Designing an antibody against an HTH merR-type domain-containing protein

The target is an HTH merR-type domain-containing protein from a Bacteroidota bacterium, possibly just one domain of it: MPSTKRYYTLSEIATLLHVPEYQARRWVRLFLALPPRKMYRIPAESLPLLQKVRTGVYVHRLRGQELRAFVEGKANLPTAVDYPTLLRTLLAEIEACLKELGDPPLKEP

The starting antibody Fv, numbered sequentially along each chain: VH: EVKLVESGGGLVKPGGSLKLSCAASGFDLDEYEMSWVRQTADKRLEWVASIYLSGFIYYSGSVKGRFTISRDIARNILYLQMSSLRSEDTAMYYCARDDDPTDTIAYWGQGTLVTVSA VL: DVVVTQTPLSLPVSLGDQASISCRSSQSLLGNDGYNNLEWYLQKPGQSPKLLIYKASNRLSGVPDRFSGSGSGTDFTLKISRVEAEDLGVYYCFQDLQVPLTFGGGTKLEIK

A model of the two together, with the target as the first chain:
């Protein structure tokens, strides 16, 4: 269902991104073209950008210009991890190993 | 370890120009928001300009169009280029840096004096 | 523009007295994140201003607990429970909720 929330506070963004408030504040100030006032009204459509910043910092350990290039789509690095596909691939590999050993397939969850 | 040292103040005639410098040490200028704040002889404090982390720049109405804030990241120096100076621009000019945990201006230099007099 | 008004302009005290300084804002300083964006600074003679209190009531690390900030919205108070010689100087309130950033006119805390 589409979200009816158009704007987030800084605290809400920090919660959604699972980061300290000071970290969310730096990313908002660094990457969003918002007024530089402490009435933070962060558009909901900015959340994918901030999630991309998070990936660049915590997954790829980027800083400075390298982080900015990644966020702007100028780096050849993944923007998100596709966990469902990764998990399905892992399960298929486990089942293939069991078939080679002659064991029955793993019990389905 | 955060240290801010202002320089470049002096006596200048009305209509003149002056460039203030703020040498920063203990941190990188491109990672913090920086401001200039001035104090007149009557001890009133007035915010002058800020350069924000996004690169966005704000000026007080009293200096807009006459002053330019800038920085040299390689040398870690913040600047205030002042032009069309007036007698009311006479003040001690402080360079200041934000503090992330408090979200406020917490680090100030010692100031440099600018006197605009005929 | 947000105007912040300090009273009194001068506050003569004896050492050991309680001191109270008022700051009133022309507009609410409460952000949509629930914080009041008002700070208190002390400037001792010959020094630059130093932060004491942020977000109306939080003492900066190293500030003695005889300093307390209170208030919300438009009315704020700084209290010093027992004034010491090192507390003398000029106190400023400051709002940084919106541009232009504005300081109060200052309160000189001085000996009677």
């Amino acid at each position: 269902m589409p979200s009816t929330k158009r704007y987030y506070t800084l605290s809400e963004i920090a919660t959604l991104l699972h980061v300290p408030e000071y970290q969310a504040r730096r990313w908002v100030r660094l990457f969003l073209a918002l007024p530089p006032r402490k009435m933070y009204r962060i558009p909901a459509e900015s959340l994918p950008l901030l999630q991309k910043v998070r990936t660049g910092v915590y997954v790829h350990r980027l800083r400075g210009q390298e982080l900015r290039a990644f966020v702007e789509g100028k780096a050849n690095l993944p923007t998100a991890v596709d966990y469902p596909t990764l998990l399905r691939t892992l399960l298929a590999e486990i089942e293939a190993c069991l078939k080679e050993l002659g064991d029955p397939p793993l019990k389905e969850p | 370890e955060v240290k801010l040292v202002e320089s470049g103040g002096g006596l200048v005639k009305p209509g003149g120009s002056l460039k203030l410098s703020c040498a920063a040490s203990g941190f990188d200028l491109d990672e913090y928001e920086m401001s200039w704040v001035r104090q007149t002889a009557d001890k009133r404090l007035e915010w002058v300009a800020s350069i924000y982390l996004s690169g966005f720049i704000y000026y007080s109405g009293s200096v807009k169009g006459r002053f330019t804030i800038s920085r040299d990241i390689a040398r870690n120096i913040l600047y205030l280029q002042m032009s069309s100076l007036r007698s009311e621009d006479t003040a001690m000019y402080y360079c200041a840096r934000d503090d992330d945990p408090t979200d406020t201006i917490a680090y100030w230099g010692q100031g440099t004096l600018v006197t605009v007099s005929a | 523009d947000v105007v912040v008004t300090q009273t009194p302009l001068s506050l003569p005290v004896s050492l050991g007295d309680q001191a109270s300084i008022s700051c009133r804002s022309s507009q609410s300083l409460l952000g949509n994140d629930g914080y009041n964006n008002l700070e208190w600074y002390l400037q001792k003679p010959g020094q630059s201003p130093k932060l004491l209190i942020y977000k109306a009531s939080n003492r900066l690390s190293g500030v003695p607990d005889r300093f307390s900030g209170s208030g919300s919205g438009t009315d704020f108070t700084l209290k010093i429970s027992r004034v010491e010689a090192e507390d003398l100087g000029v106190y400023y309130c400051f709002q940084d909720l919106q541009v232009p950033l504005t300081f109060g006119g200052g309160t000189k805390l001085e000996i009677k």

All structures and binding effects here are model predictions, not experimental findings.

Design 1. The starting antibody is the running best for now. It has no reliable modelled pose, so its residues cannot be assigned target contacts. What happens when light-chain p.Asp96Tyr and p.Val99Lys, both in CDR-L3, remove a negative charge and add a positive one? Prediction: The pair is predicted to weaken binding and is dropped. The pose remains uncertain. A more positive loop may suit this arginine-rich target poorly, but the two mutations cannot be judged separately.

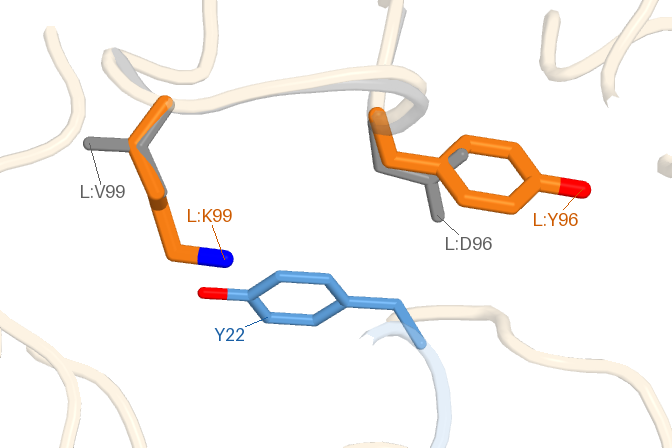
Light-chain p.Asp96Tyr and p.Val99Lys near target Tyr22, with the old binder laid onto the new pose; in close-ups, old side chains are gray, new ones orange and target residues blue. Here and below, any dashes link polar atoms that lie close in one sampled model; the text follows the consensus of the predictions, so the two can differ.

Design 2. Light-chain Gln98, also in CDR-L3, is polar and has no known partner. Does making it hydrophobic with p.Gln98Leu matter? Prediction: Predicted binding is about the same, and glutamine stays. With the placement still unsettled, this says little about what the position prefers.

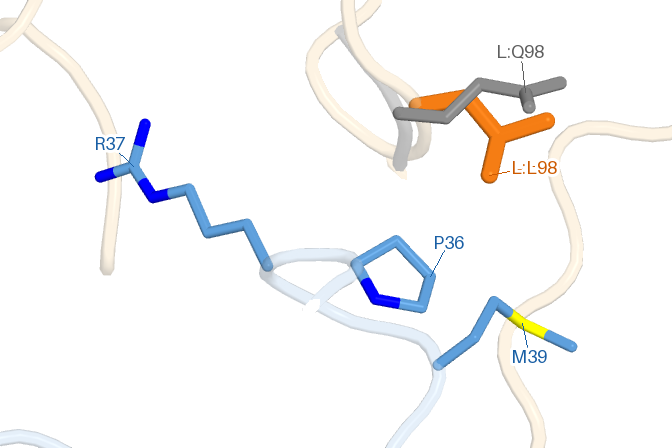
Light-chain p.Gln98Leu with target Pro36, Arg37 and Met39.

Design 3. Heavy-chain p.Ser54Phe puts an aromatic ring in CDR-H2, while heavy-chain p.Asp103Gln neutralizes an acid in CDR-H3. Neither original residue has dependable contacts. How does the combination fare? Prediction: It scores below the running best, and neither mutation is kept. No trustworthy pose emerges. Losing the acid could be costly against a basic target, which would mask any effect of the ring.

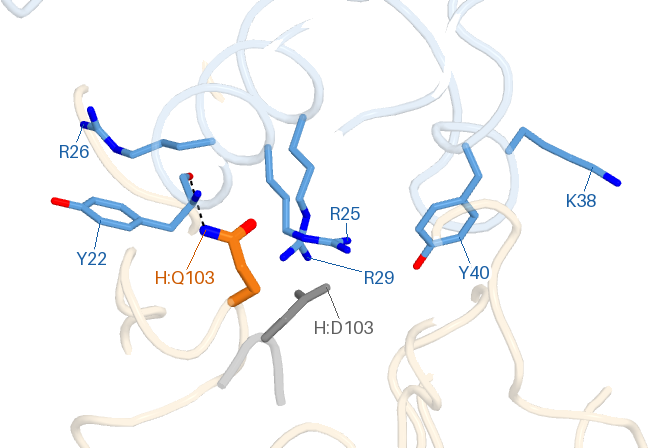
Heavy-chain p.Asp103Gln with target Tyr22, Arg25, Arg26, Arg29, Lys38 and Tyr40.

Design 4. Heavy-chain Tyr32 lies in CDR-H1, its contacts undefined. What does the smaller, more polar ring of p.Tyr32His do? Prediction: Predicted affinity hardly moves, so tyrosine remains. The histidine makes no consistent contact with the target, which may be why it brings no gain.

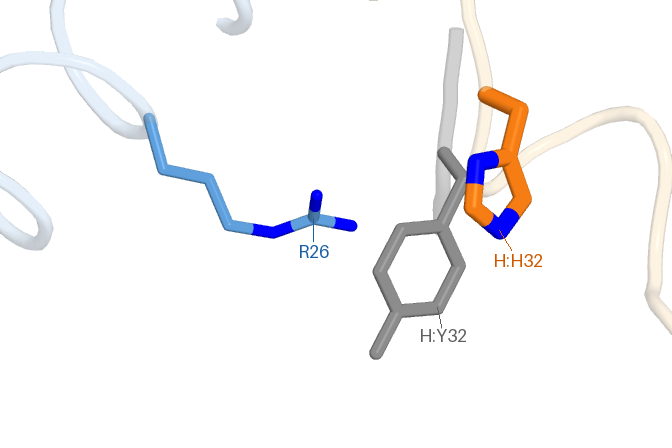
Heavy-chain p.Tyr32His with target Arg26.

Design 5. Light-chain Leu97 in CDR-L3 likewise has no established partner. What follows from trimming it to a methyl group with p.Leu97Ala? Prediction: The design scores about level with the running best and is set aside. Its pose is too uncertain to show whether the leucine's bulk has a use.

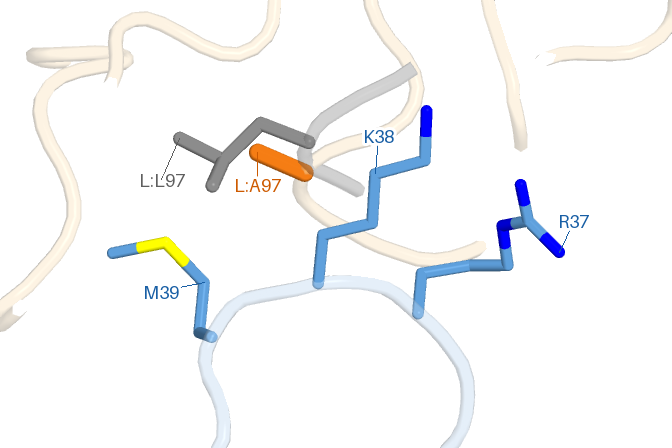
Light-chain p.Leu97Ala with target Arg37, Lys38 and Met39.

Design 6. Heavy-chain p.Asp100Ser removes a charge from CDR-H3, and light-chain p.Tyr35His shrinks a ring in CDR-L1. Neither old residue can be placed against the target. What is their joint effect? Prediction: Predicted binding is essentially unchanged, and both are discarded. There is still no reliable pose, and the effects could be small or could cancel.

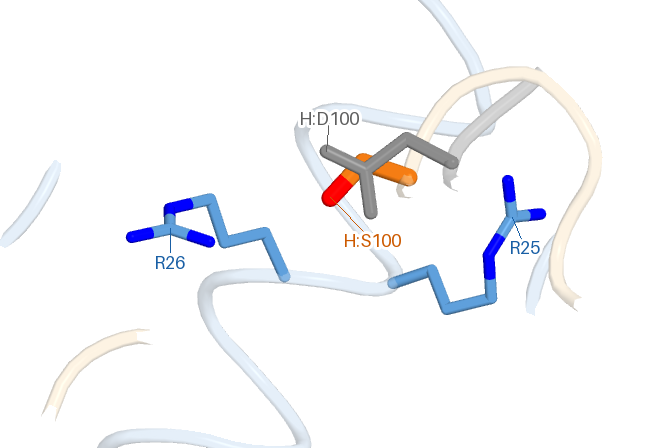
Heavy-chain p.Asp100Ser with target Arg25 and Arg26.

Design 7. Light-chain Asp96 still has no assigned contacts. How does p.Asp96Phe, exchanging the acid for a nonpolar ring, perform on its own? Prediction: This antibody is predicted to bind more weakly, so aspartate is retained. No dependable contacts explain the loss, but it echoes design 1 and suggests that the position favors negative charge over aromatic bulk.

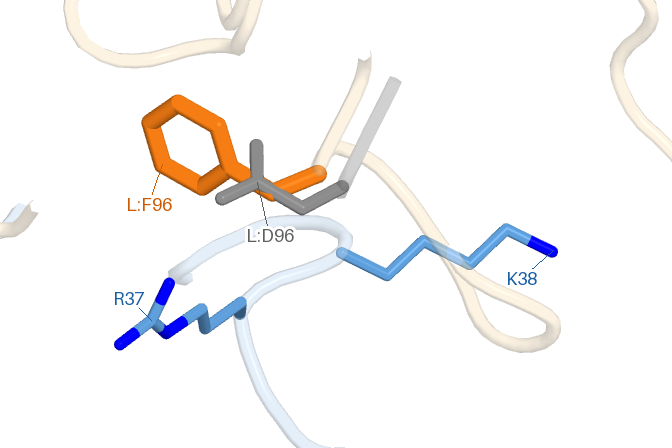
Light-chain p.Asp96Phe with target Arg37 and Lys38.

Design 8. What does light-chain p.Tyr35His do without the heavy-chain mutation that accompanied it in design 6? The tyrosine's partners remain unknown. Prediction: There is no appreciable change in predicted affinity, and the starting antibody is still the running best. The pose stays unresolved. Read alongside design 6, this suggests that neither mutation does much in this background.

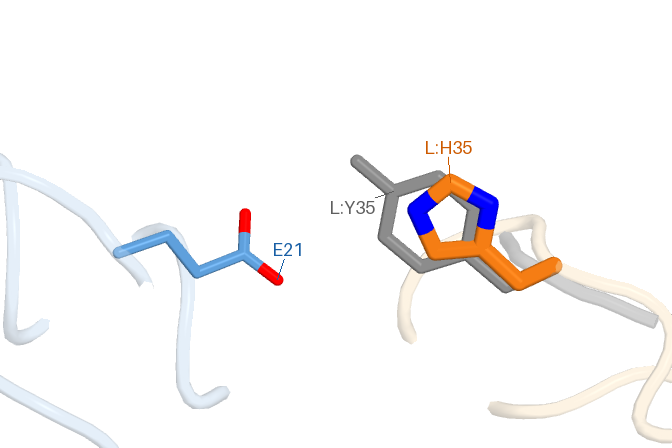
Light-chain p.Tyr35His with target Glu21.

Design 9. Heavy-chain Pro101, with no defined contacts, restricts the backbone of CDR-H3. What comes of p.Pro101Arg, which substitutes a long, positively charged side chain? Prediction: The mutation is predicted to strengthen binding, and this design becomes the running best. The antibody now has a credible pose, in which heavy-chain Arg101 lies against target Tyr22, on a helix, and hydrogen-bonds to it. Arginine's flat guanidinium group suits an aromatic neighbor, and removing proline may also let the loop settle. A positive charge can evidently be accommodated on this basic target when it has a suitable partner.

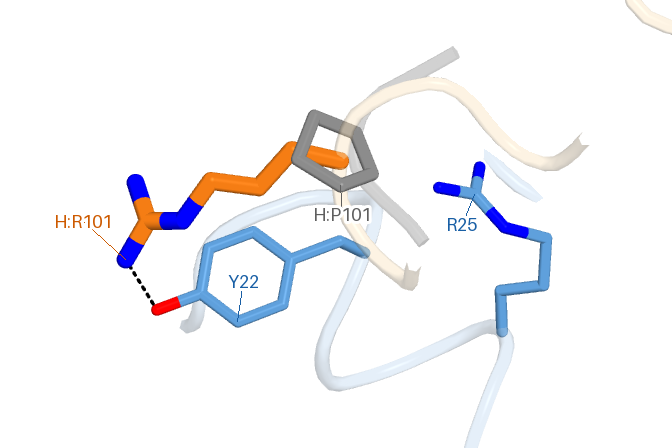
Heavy-chain p.Pro101Arg with target Tyr22 and Arg25.

Design 10. In the running best, heavy-chain Asp103 forms salt bridges with target Arg25, Arg29, Arg37 and Lys38. It also rests against Arg25 and makes a backbone hydrogen bond to Lys38. Does p.Asp103Glu, the same charge on a longer side chain, make a difference? Prediction: Predicted binding is weaker, and aspartate stays. The glutamate keeps the Arg25 contacts and the backbone bond but loses the other salt bridges. Heavy-chain Arg101 also parts from target Tyr22. Light-chain Lys55 no longer sits near the like charge of target Lys38, but that relief is apparently not enough. The extra methylene probably carries the acid out of the center of the basic cluster.

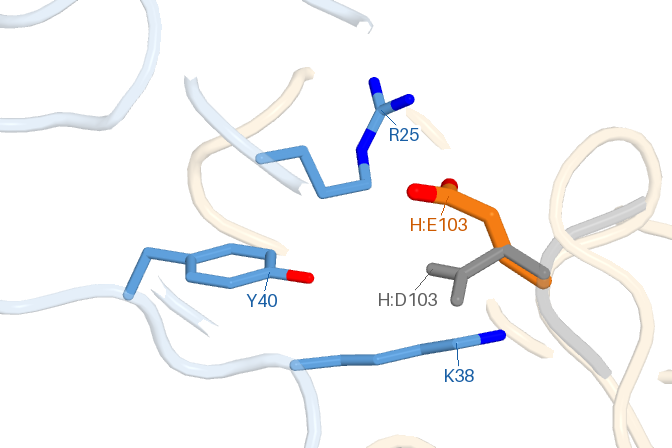
Heavy-chain p.Asp103Glu with target Arg25, Lys38 and Tyr40, the old binder laid onto the new pose.

Design 11. Serine is short like aspartate, but neutral. How does heavy-chain p.Asp103Ser fare among the target arginines and lysine that Asp103 pairs with? Prediction: Predicted affinity is far lower, and the mutation is rejected. The antibody loses its well-defined pose altogether. Together with design 10, this suggests that the site needs both negative charge and short reach, which also fits the result with glutamine in design 3.

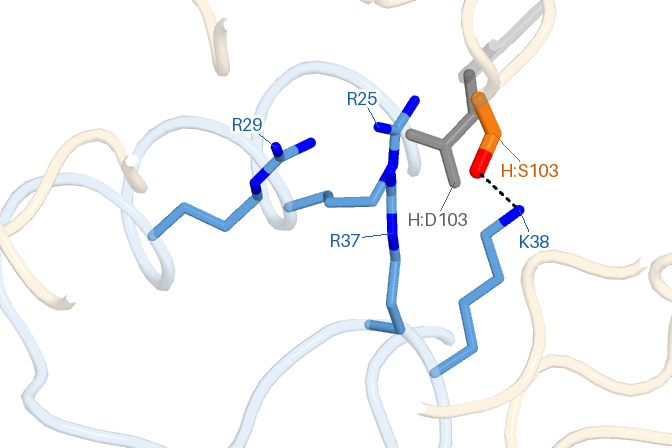
Heavy-chain p.Asp103Ser with target Arg25, Arg29, Arg37 and Lys38.

Design 12. Heavy-chain Ser54 meets the target through a backbone-to-backbone hydrogen bond with Arg29. What happens when p.Ser54Trp puts the largest side chain here? Prediction: The design is predicted to bind more tightly and takes over as the running best. The tryptophan packs against target Leu30, Phe31, Leu32 and Ala33, where the helix gives way to a loop, and hydrogen-bonds to the backbone of Arg29 and Leu32. Covering this nonpolar patch probably drives the gain. The phenylalanine in design 3 is no fair comparison, since it came with the loss of heavy-chain Asp103. Nearby, heavy-chain Glu31 trades a backbone bond to target Arg26 for contact with Leu30, heavy-chain Tyr32 hydrogen-bonds to target Arg26, and heavy-chain Glu33 settles against target Arg29. Heavy-chain Phe56 leaves target Ala33.

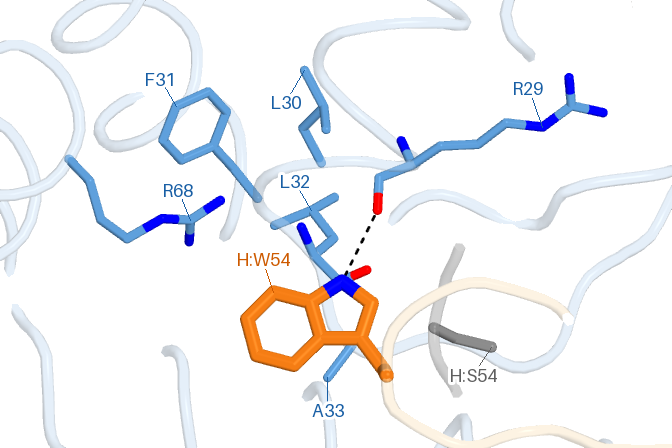
Heavy-chain p.Ser54Trp with target Arg29 through Ala33 and Arg68, the old binder laid onto the new pose.

Design 13. Heavy-chain Trp54 now covers target Leu30 through Ala33. What does p.Trp54Gly do by removing the side chain and freeing the backbone? Prediction: It scores far below the running best, so tryptophan is kept. Glycine only grazes target Arg29 and Leu30, and the antibody shifts. Heavy-chain Glu31, Tyr52 and Phe56 lose their packing on target Leu30, Pro36 and Pro35, respectively. New contacts, including those from heavy-chain Glu33 and Tyr52 to target Arg37, do not compensate. The tryptophan seems to hold its neighbors in place as well as supplying contacts of its own.

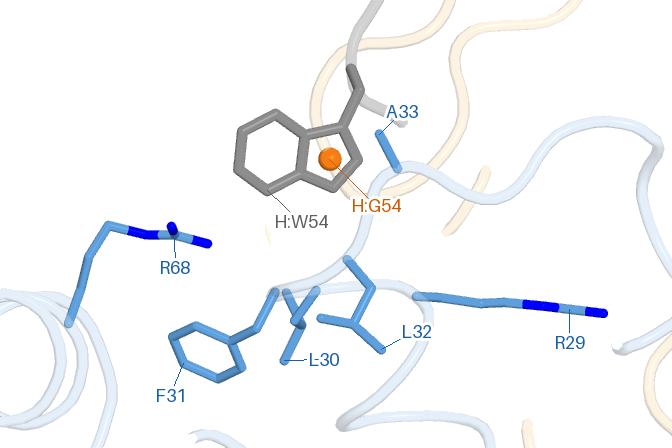
Heavy-chain p.Trp54Gly with target Arg29 through Ala33 and Arg68.

Design 14. Heavy-chain Glu33 in CDR-H1 lies against target Arg29 and forms a salt bridge with it, while light-chain Leu97 touches target Lys38. What if heavy-chain p.Glu33Leu removes one acid and light-chain p.Leu97Asp adds another? Prediction: The pair is predicted to weaken binding greatly and is not carried forward. The model can no longer place the antibody with confidence. Leucine cannot replace the salt bridge to Arg29, a plausible cause, although the new aspartate may share the blame.

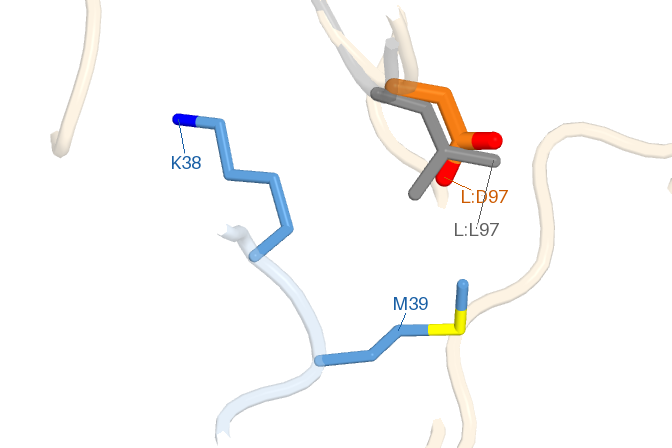
Light-chain p.Leu97Asp with target Lys38 and Met39, the variant laid onto the earlier design's pose.

Design 15. Heavy-chain Asp100 packs and forms a salt bridge with target Arg26, and makes a backbone hydrogen bond to Arg25. Light-chain Asn37, in CDR-L1, contacts target Lys38. How do the larger side chains of heavy-chain p.Asp100Glu and light-chain p.Asn37Tyr fare? Prediction: Predicted affinity is higher, and both mutations enter the running best. Each new residue keeps its predecessor's contacts. Light-chain Tyr35 loses a hydrogen bond to target Glu21, and light-chain Lys55 exchanges one like-charged neighbor, target Lys38, for another, Arg25. The new ring may offer Lys38 a broader surface, but the contacts do not clearly explain the gain, and neither mutation can claim it alone.

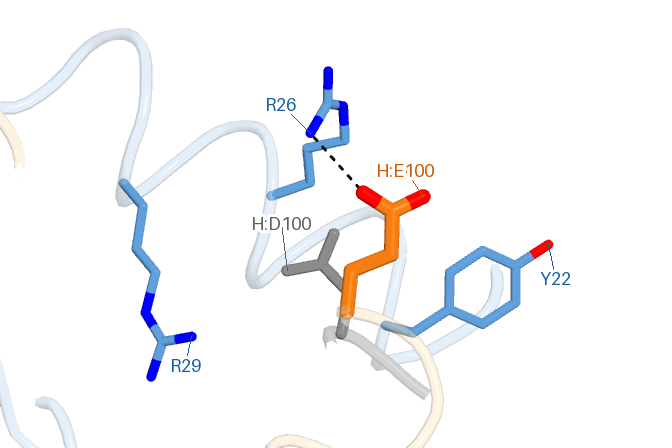
Heavy-chain p.Asp100Glu with target Tyr22, Arg26 and Arg29.

Design 16. Heavy-chain Glu33 still pairs with target Arg29, and heavy-chain Tyr58 in CDR-H2 rests on target Pro36. What results from combining p.Glu33Leu with p.Tyr58Arg? Prediction: Predicted binding is much weaker, and both are dropped. No reliable pose survives. Leucine at heavy-chain position 33 has now appeared in two large losses, which casts suspicion on removing that acid without proving it responsible. Replacing a ring that suits proline with a positive charge could also hurt.

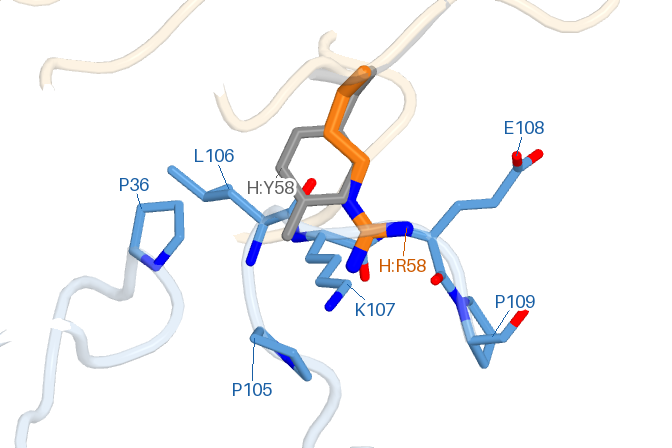
Heavy-chain p.Tyr58Arg with target Pro36 and Pro105 through Pro109, the variant laid onto the earlier design's pose.

Design 17. Heavy-chain Glu33 and Glu100 form salt bridges with target Arg29 and Arg26, respectively, and Glu100 makes a backbone bond to target Arg25. What happens when p.Glu33Asp and p.Glu100Asp shorten both acids, the second restoring the starting residue? Prediction: The design scores above the running best and replaces it. The pose shifts. Heavy-chain Asp33 keeps the contacts with target Arg29, while heavy-chain Asp100 gives up the backbone bond and bridges both Arg26 and Arg29. Heavy-chain Glu31 gains a backbone bond to target Arg29, heavy-chain Asp103 loses its salt bridge to that arginine, and light-chain Lys55 moves clear of target Arg25. Shorter acids may fit more snugly around the arginines, though their separate contributions are unknown.

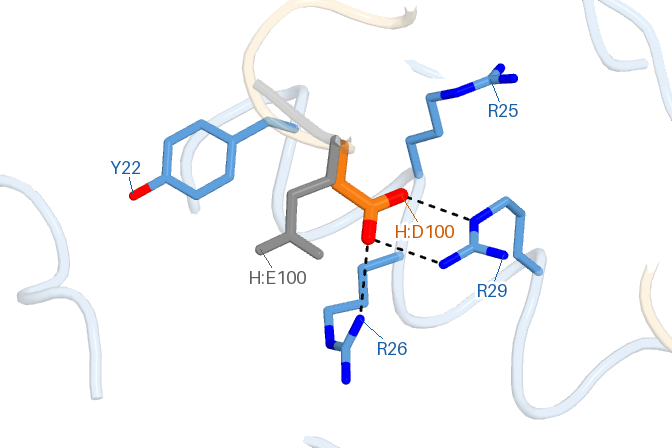
Heavy-chain p.Glu100Asp with target Tyr22, Arg25, Arg26 and Arg29.

Design 18. Heavy-chain Glu31 forms a salt bridge with target Arg26, a backbone bond to Arg29 and a packing contact with Leu30. Light-chain Asp96 lies against target Lys38 in a salt bridge. What is the effect of heavy-chain p.Glu31Asn with light-chain p.Asp96Lys? Prediction: The antibody is predicted to bind far more weakly, and neither mutation is kept. The asparagine still touches target Leu30 and hydrogen-bonds to Arg26 and Arg68, but forms no salt bridge. The lysine makes a backbone bond to target Lys38 while bringing like charges together. Heavy-chain Asp103 loses its salt bridge to target Arg25, along with its packing and backbone bond to Lys38, and light-chain Lys55 again approaches target Arg25. Lost charge pairing and added repulsion probably both contribute.

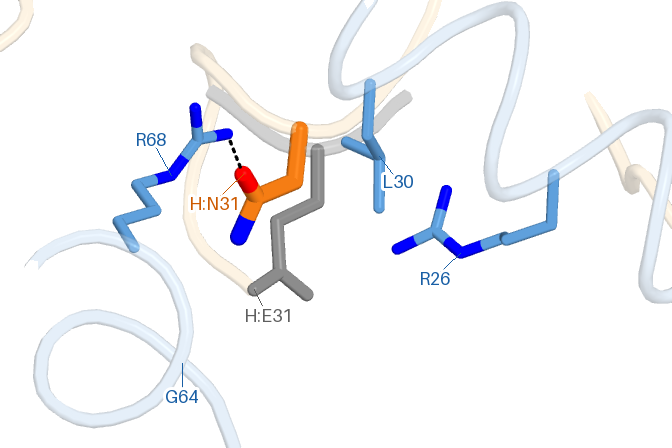
Heavy-chain p.Glu31Asn with target Arg26, Leu30, Gly64 and Arg68.

The overall best is design 17, with a confidently modelled interface and far stronger predicted binding than the start. It carries heavy-chain p.Glu33Asp, p.Ser54Trp and p.Pro101Arg, and light-chain p.Asn37Tyr.

Its sequence is: VH: EVKLVESGGGLVKPGGSLKLSCAASGFDLDEYDMSWVRQTADKRLEWVASIYLWGFIYYSGSVKGRFTISRDIARNILYLQMSSLRSEDTAMYYCARDDDRTDTIAYWGQGTLVTVSA VL: DVVVTQTPLSLPVSLGDQASISCRSSQSLLGNDGYNYLEWYLQKPGQSPKLLIYKASNRLSGVPDRFSGSGSGTDFTLKISRVEAEDLGVYYCFQDLQVPLTFGGGTKLEIK

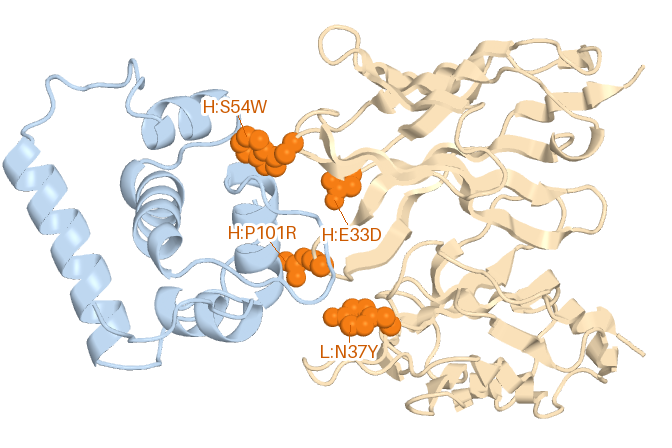
The final complex, with the target pale blue, the binder pale orange and the side chains that differ from the start as orange spheres.

The predictions favor a binder that meets the target's Arg25, Arg26, Arg29 and Lys38 with well-placed acids. The clearest case is heavy-chain Asp103, which bridges target Arg25 and Lys38 and does better than either a longer acid or a short neutral residue. Heavy-chain Glu31, Asp33, Asp98 and Asp100 surround target Arg26 and Arg29, and light-chain Asp96 pairs with target Lys38.

Beside this charged region, the predictions favor a large aromatic residue, heavy-chain Trp54, over target Leu30 through Ala33, and heavy-chain Arg101 against target Tyr22. Heavy-chain Tyr52, Phe56 and Tyr58 cover the target loop around Pro36, and light-chain Tyr37 lies against target Lys38, although their individual worth is untested.

The changes to avoid are neutralizing or lengthening heavy-chain Asp103, stripping the side chain from heavy-chain position 54, and making light-chain position 96 aromatic. On evidence from paired mutations only, the predictions also disfavor removing the acids at heavy-chain positions 31 and 33 or placing a positive charge opposite target Lys38.